# Designing a minibinder for a PAS domain S-box-containing protein

The target is a PAS domain S-box-containing protein from Desulfovibrionaceae.

Target sequence: MKIKELLENKAKPVIVADINGIITSINESFTREFGWTENELKGKPLTAIIPKPLRDAHQLGFSAYLSTGKASILGQHLDLEIAKSDGTVESAKHFIISEIVNEKHSFAATIEPRNKE

Starting binder sequence: SLAELFFEIADLAFKLYELLSQPEKIKENPDKFERLKDRLEELIDEFREELEEEEEELSEKEREFFKDQYKIMQRFRKKSKERFERIISQ

Predicted complex (target, then binder):
Amino acid sequence: MKIKELLENKAKPVIVADINGIITSINESFTREFGWTENELKGKPLTAIIPKPLRDAHQLGFSAYLSTGKASILGQHLDLEIAKSDGTVESAKHFIISEIVNEKHSFAATIEPRNKE
Amino acid sequence: SLAELFFEIADLAFKLYELLSQPEKIKENPDKFERLKDRLEELIDEFREELEEEEEELSEKEREFFKDQYKIMQRFRKKSKERFERIISQ
Repeated sequence: MKIKELLENKAKPVIVADINGIITSINESFTREFGWTENELKGKPLTAIIPKPLRDAHQLGFSAYLSTGKASILGQHLDLEIAKSDGTVESAKHFIISEIVNEKHSFAATIEPRNKE
Repeated sequence: SLAELFFEIADLAFKLYELLSQPEKIKENPDKFERLKDRLEELIDEFREELEEEEEELSEKEREFFKDQYKIMQRFRKKSKERFERIISQ
């Protein structure tokens, strides 16, 4: 699955980061659901949307992937908290993929609110 | 090896992170969190011991990298416990 397809007018919130974990894109659904604008997040590390107590686990996982090439979390659904722009937190289902285009790694996640029925 | 321990620790840290993102599940079965936390502490202790034993065999960059990860492991251990205690006290 390609990251461009995830970003284009999908009903699901999407966020994209580069190999250094720096946010490069979000789609409109992400803004609508979590309140962040692309201008607020672009250029910031992924930790900007991760609650402070949980940032270290994300950093360990990212560093382990970069050093070993292994990530048990790619291609799986994970229930993780996300920080919203208003300062509140929400548990959401993440689905994380990676893509290499022209030797550049990008990571994308779809992030769906768990109880938005 | 240090790399294998690091991967296991990172994987377990994500599992704890996923549990901590679901406070209601923690309240339903706090023993699951405690067991995973105990296992994480065991792995971190093994990682520290292995790092000390292999220190002279590692490059300076490798030592700095693994020492930095160890600091993060310790910080996560402390913060995850604090978060757990707040959840079960509510």

All structures and binding outcomes here are computed predictions, not laboratory measurements.

## Design 1

Q: How does the starting binder respond to Leu20→His + Phe65→Asp + Arg83→Ile?

A: It ranks worse. On helix 1, His20 still meets target Leu54. On helix 4, however, Asp65 gives up the ring's packing against target Ser63 and Ser67, and Ile83 loses the salt bridge to target Glu81. Either loss could contribute.

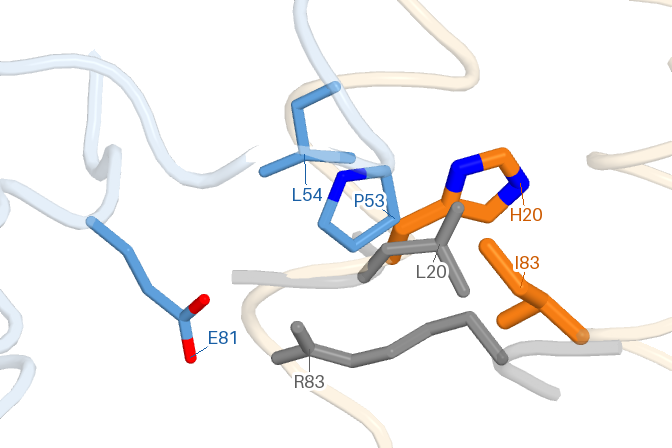
Arg83→Ile and Leu20→His near target Pro53, Leu54 and Glu81, with old side chains gray, new ones orange and target residues blue. These views use one predicted model apiece and draw its polar contacts as dashes; only those that persist from model to model count as bonds in the text.

## Design 2

Q: What comes of Ala13→Glu + Glu18→Gly + Glu24→Leu?

A: Predicted affinity is far lower, and the binder cannot be placed reliably. Ala13 originally sits against target Ala57, where a larger, charged group may fit poorly. Glycine removes the side chain lying along target Leu78, Asp79 and Leu80, and may also loosen helix 1.

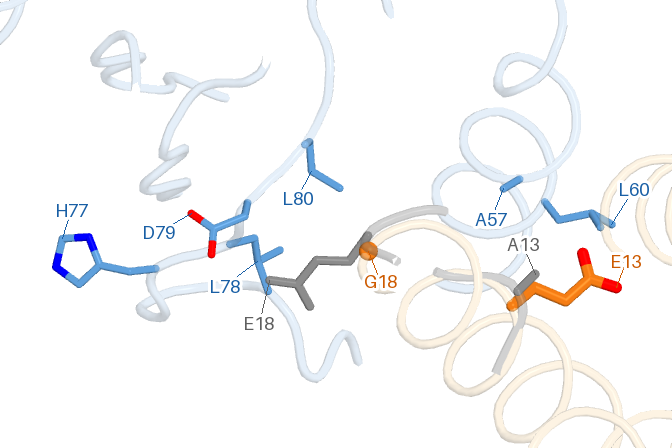
Glu18→Gly and Ala13→Glu with target Ala57, Leu60, Leu78, Asp79 and Leu80.

## Design 3

Q: How does Tyr17→Trp + Ile72→Glu + Arg75→Glu fare?

A: It ranks far worse, with no dependable bound arrangement. In the starting binder, Ile72 and Arg75 both touch target Asp56, the arginine forming a salt bridge. Two glutamates there would plausibly repel that aspartate.

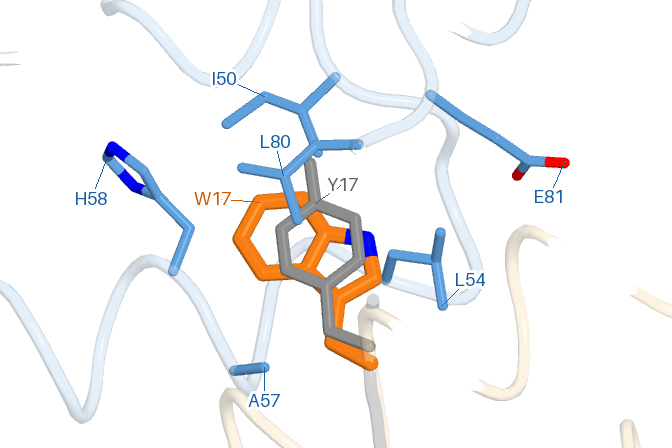
Tyr17→Trp among target Ile50, Leu54, Ala57 and Leu80.

## Design 4

Q: What is the effect of Phe6→Arg + Glu18→Leu + Ile72→Ala?

A: The set is computed to be highly unfavorable, and the binding geometry becomes uncertain. Phe6 originally rests on target Ser63 and Ala64, and Ile72 on target Asp56, Gln59 and Leu60. Charging one and shortening the other may undermine packing along this target helix.

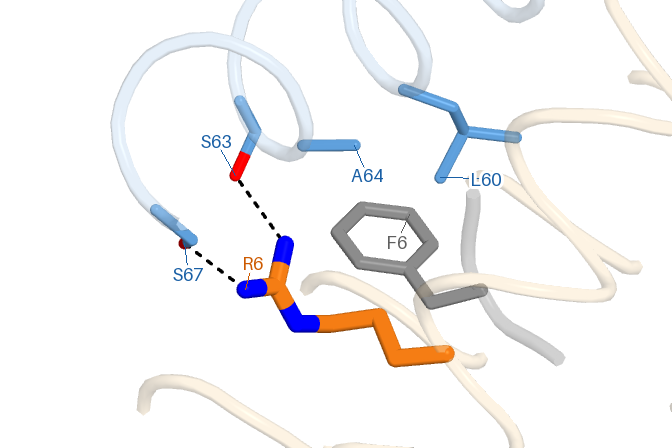
Phe6→Arg beside target Leu60, Ser63, Ala64 and Ser67.

## Design 5

Q: Where does Tyr17→Met + Gln69→Leu + Arg75→Tyr leave the binder?

A: It ranks far worse, and no convincing complex emerges. Possible causes include removing the Tyr17 ring from target Leu54, Ala57 and Leu80, and losing the charge that pairs Arg75 with target Asp56.

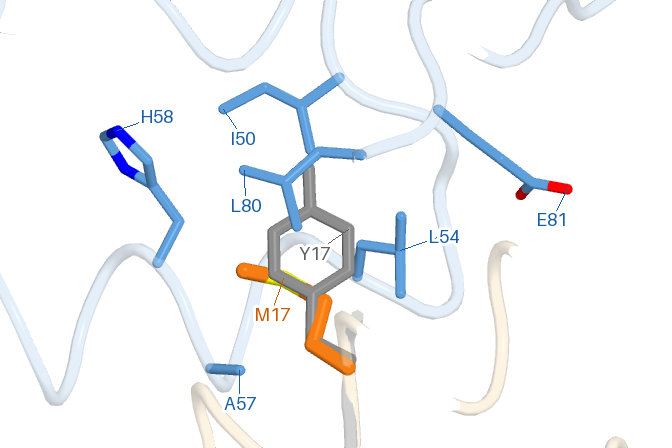
Tyr17→Met with target Ile50, Leu54, Ala57 and Leu80.

## Design 6

Q: What happens with Phe6→His + Ala13→Gln + Tyr17→Trp, all on helix 1?

A: These mutations are expected to reduce affinity. His6 adds contact with target Leu60, Gln13 shifts from target Ala57 to Leu60, and Trp17 trades target Ala57 for Ile50. The binder's Phe14 also leaves target Ala57, and its Glu18 leaves target Leu80, suggesting that helix 1 sits less snugly.

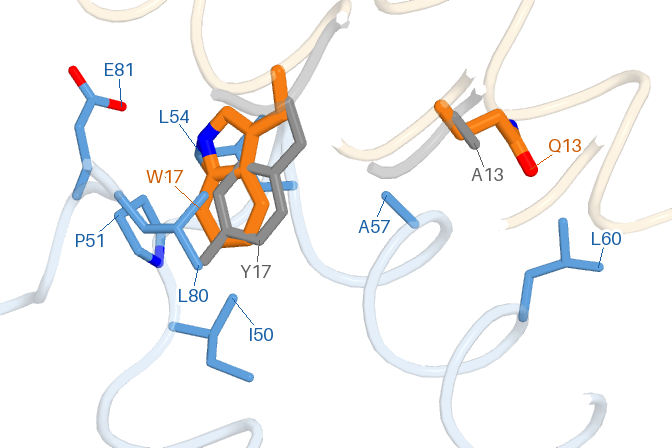
Tyr17→Trp and Ala13→Gln near target Ile50, Leu54, Ala57, Leu60 and Leu80.

## Design 7

Q: How does Ala3→Phe + Arg83→Tyr compare with the start?

A: Predicted affinity is far higher, making this the best design so far. On helix 4, Tyr83 replaces the salt bridge to target Glu81 with a hydrogen bond and packs against target Pro53 and Leu54. On helix 1, Phe3 brushes target Ser67 and Thr68, where alanine has no lasting contact. Covering more nonpolar surface probably helps, though neither mutation is tested alone. Both carry forward.

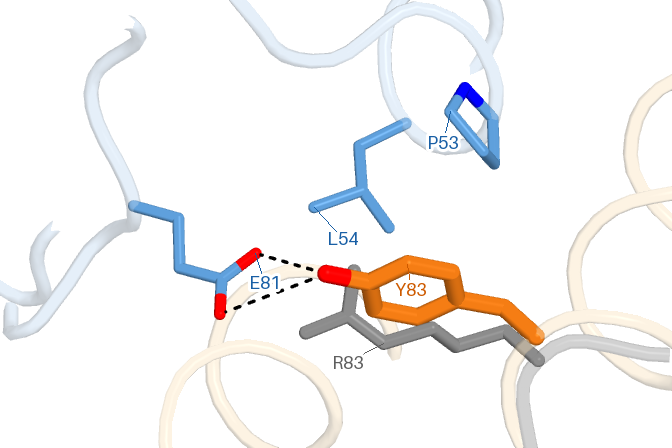
Arg83→Tyr beside target Pro53, Leu54 and Glu81.

## Design 8

Q: What does adding Tyr17→Arg + Asp31→Gln + Ile72→Arg do?

A: The design ranks better, and all three mutations are kept. Arg17 retains packing with target Leu54, Ala57 and Leu80 and adds Ile50, while losing tyrosine's hydrogen bond to the target Glu81 backbone. Arg72 holds target Asp56 and Leu60 and adds Gln59, and Gln31 makes no lasting contact. Arginine's long stem may supply packing while its charge suits nearby target acids. The gain comes despite binder Asp11 losing its hydrogen bond to target Ser72, and binder Phe14 leaving target Ala57 and His58.

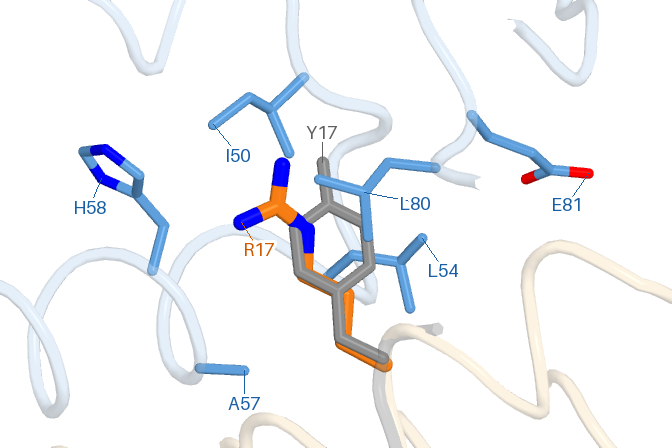
Tyr17→Arg among target Ile50, Leu54, Ala57, Leu80 and Glu81.

## Design 9

Q: How does Phe6→Lys + Leu20→Ile affect the best design so far?

A: The pair is expected to reduce affinity sharply. Lys6 hydrogen-bonds to target Ser63 but loses the ring's packing there and on target Ala64. Ile20 still meets target Leu54, so the missing ring is the likelier cause, although contacts also shift elsewhere.

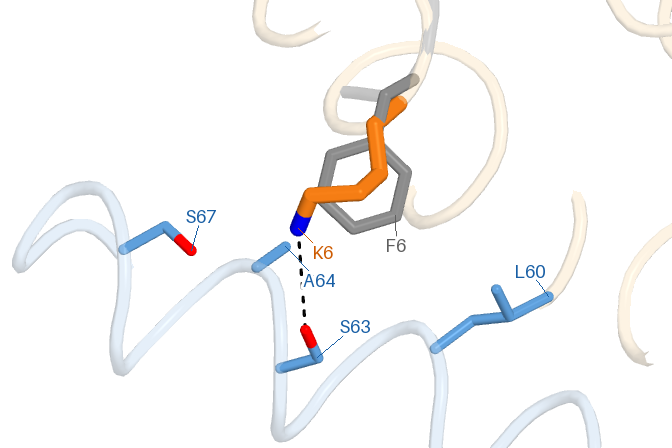
Phe6→Lys near target Leu60, Ser63, Ala64 and Ser67.

## Design 10

Q: What follows from Phe6→Trp + Ala10→Lys + Arg17→Ser?

A: The design ranks far worse, and its position on the target is unresolved. Tryptophan and lysine may crowd the target helix around Leu60, Ser63 and Ala64. Serine is probably too short to replace Arg17 against target Ile50, Leu54, Ala57 and Leu80.

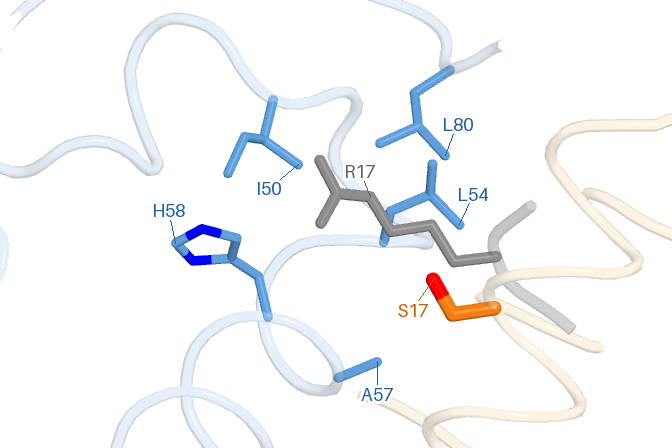
Arg17→Ser with target Ile50, Leu54, Ala57 and Leu80.

## Design 11

Q: How does the binder take Leu20→Lys + Arg72→Leu + Lys79→Val?

A: Predicted affinity is much lower, with no trustworthy complex to inspect. Lys20 puts a charge where leucine meets target Leu54, Leu72 removes one beside target Asp56, and Val79 shortens the side chain resting on target Pro53. Any of these could matter.

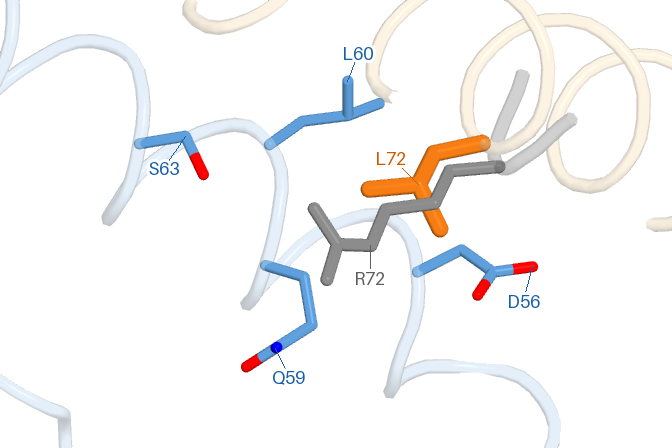
Arg72→Leu beside target Asp56, Gln59, Leu60 and Ser63.

## Design 12

Q: What results from Phe7→Leu + Ile26→Val + Gln69→Asn?

A: The set is expected to enhance affinity and carries forward whole. On helix 1, Leu7 keeps contact with target Thr68 and adds Ala64. On helix 4, Asn69 packs against target Leu60 and hydrogen-bonds to target Ser63, both of which glutamine only grazes. Val26 lies off the interface, while binder Phe76 shifts from target Asp56 to Leu54. Smaller side chains may let the helices nest more closely.

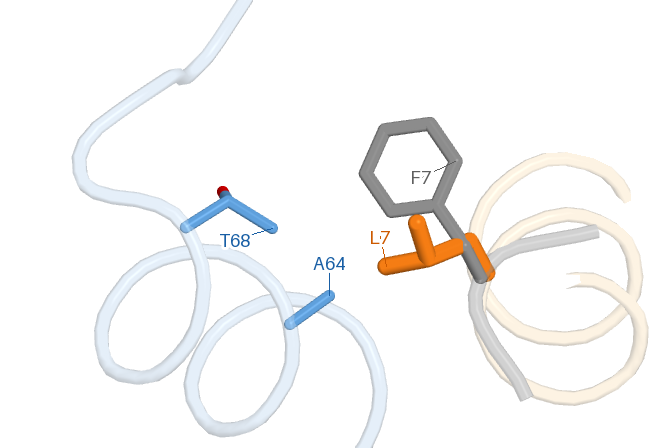
Phe7→Leu near target Ala64 and Thr68.

## Design 13

Q: How does Leu2→Ile + Glu57→Ser fare?

A: It ranks about the same and is not kept. Neither binder position, on helices 1 and 3 respectively, touches the target consistently before or after.

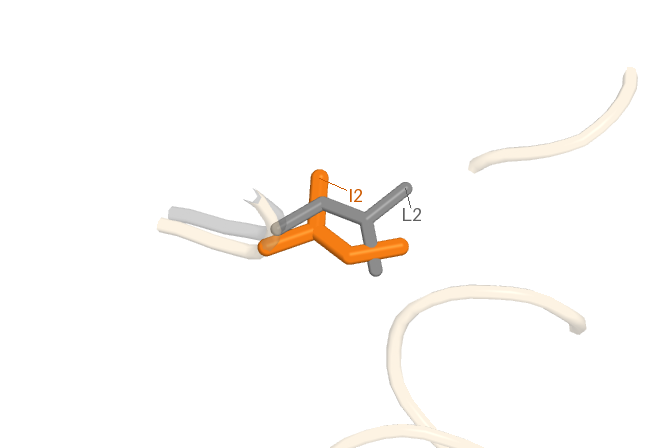
Leu2→Ile, with no target residue close enough to draw.

## Design 14

Q: What is the effect of Ile9→Val + Glu18→Ile?

A: Predicted affinity hardly changes, so design 12 stays. Binder position 9 remains off the interface. Ile18 exchanges glutamate's packing against target Leu80 for glancing contact along that strand, so the added hydrophobicity may find little to cover.

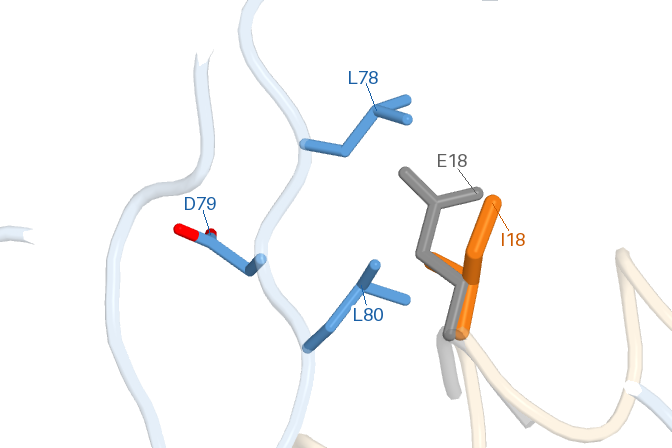
Glu18→Ile beside target Leu78, Asp79 and Leu80.

## Design 15

Q: What happens with Glu64→Ala + Lys79→Ser + Arg86→Glu, all on helix 4?

A: The set is computed to be roughly neutral and is left behind. Ser79 preserves packing against target Pro53 and adds a hydrogen bond to its backbone, while Glu86 loses a faint contact with that proline. Position 64 stays out of contact. The new bond may merely replace one to water.

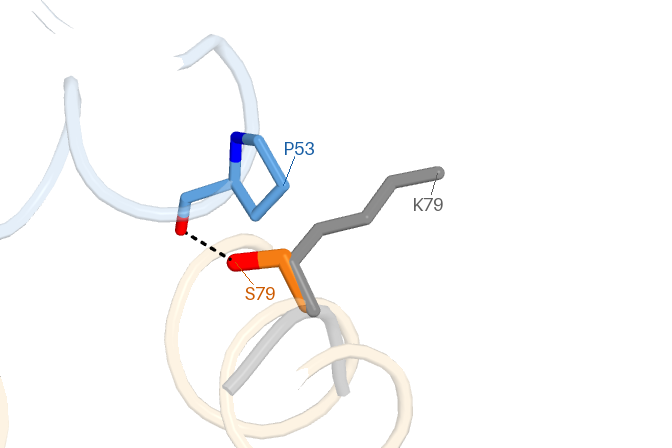
Lys79→Ser next to target Pro53.

## Design 16

Q: Where does Phe65→Tyr + Arg75→Glu + Tyr83→Phe leave the binder?

A: It ranks far worse. Tyr65 turns light contacts into hydrogen bonds with target Ser67 and the Ser63 backbone, and Phe83 still covers target Pro53 and Leu54. Glu75, however, loses the salt bridge to target Asp56, and neighboring binder Phe76 leaves target Leu54. The charge reversal is the likeliest cause, though it is not isolated.

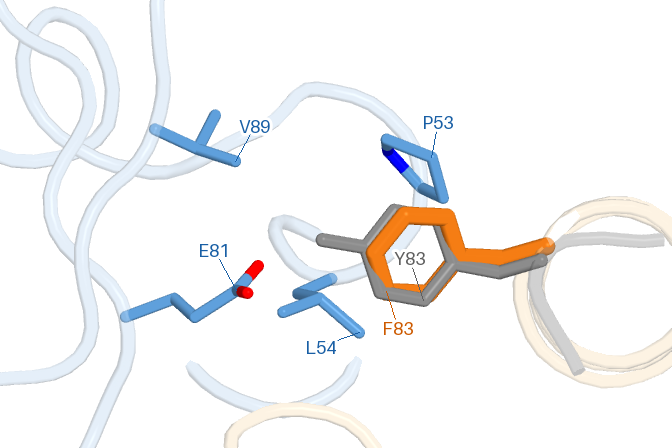
Tyr83→Phe with target Pro53, Leu54, Glu81 and Val89.

## Design 17

Q: What comes of Arg17→Trp + Glu24→Lys + Asn69→Gln?

A: Predicted affinity is about level, and nothing is adopted. Trp17 gains packing with target Ile50 and His58 but forfeits the salt bridge Arg17 now makes with target Glu81. Lys24 loses a salt bridge to target Arg114, and Gln69 only skims target Leu60 and Ser63. The larger ring may offset these losses, but the contacts do not settle why the outcome is even.

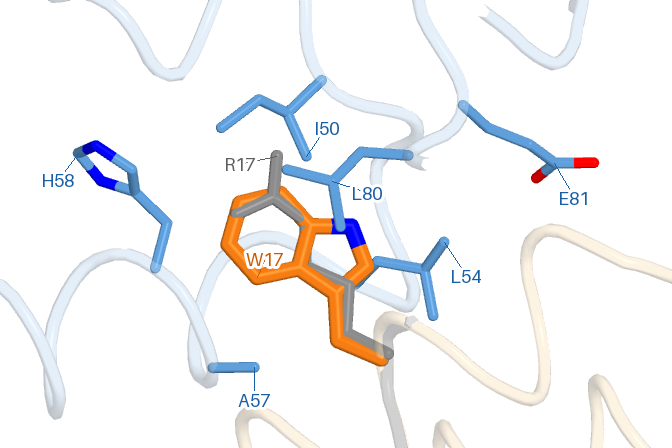
Arg17→Trp among target Ile50, Leu54, His58, Leu80 and Glu81.

## Design 18

Q: How does Glu18→Ile + Glu49→Lys compare with the best design so far?

A: The two rank about equally, and the pair is not kept. Ile18 again trades packing against target Leu80 for a light touch along the strand. Binder position 49, on helix 3, has no lasting contact with either charge.

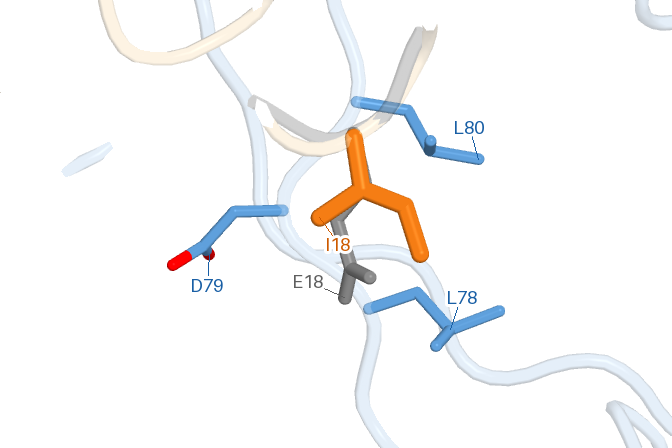
Glu18→Ile near target Leu78, Asp79 and Leu80.

## The resulting binder

Design 12 is the overall best and ranks far better than the start. It carries Ala3→Phe + Phe7→Leu + Tyr17→Arg + Ile26→Val + Asp31→Gln + Gln69→Asn + Ile72→Arg + Arg83→Tyr, and its interface is predicted with confidence.

Final binder sequence: SLFELFLEIADLAFKLRELLSQPEKVKENPQKFERLKDRLEELIDEFREELEEEEEELSEKEREFFKDNYKRMQRFRKKSKEYFERIISQ

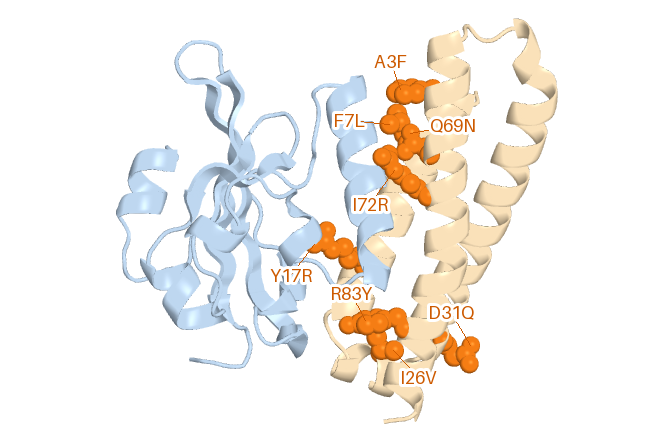
The final complex, with the target pale blue, the binder pale orange and side chains that differ from the start as orange spheres.

## What this target wants from a binder

The predictions favor binder helices 1 and 4 covering the target's helical surface from Pro53 to Thr68 and its strand around Leu80. Because mutations come in groups, each position's preference is an inference.

On helix 1, they favor Phe3, Phe6 and Leu7 along target Ser63 to Thr68, and small alanines at 10 and 13 against target Leu60 and Ala57. Nonpolar Phe14 and Leu20 cover target Leu80 and Leu54, respectively. Position 17 suits a large side chain between those leucines: arginine can also pair with target Glu81, while tryptophan appears tolerated in one setting.

On helix 4, they favor arginines at 72 and 75 beside target Asp56, a short hydrogen-bonding residue at 69 facing target Ser63, and aromatic rings at 76 and 83 around target Leu54.

They disfavor sets that remove the positive charge at binder position 75, replace Phe6, enlarge Ala10 or Ala13, or substitute Leu20. Mutations confined to positions off the interface offer little predicted gain.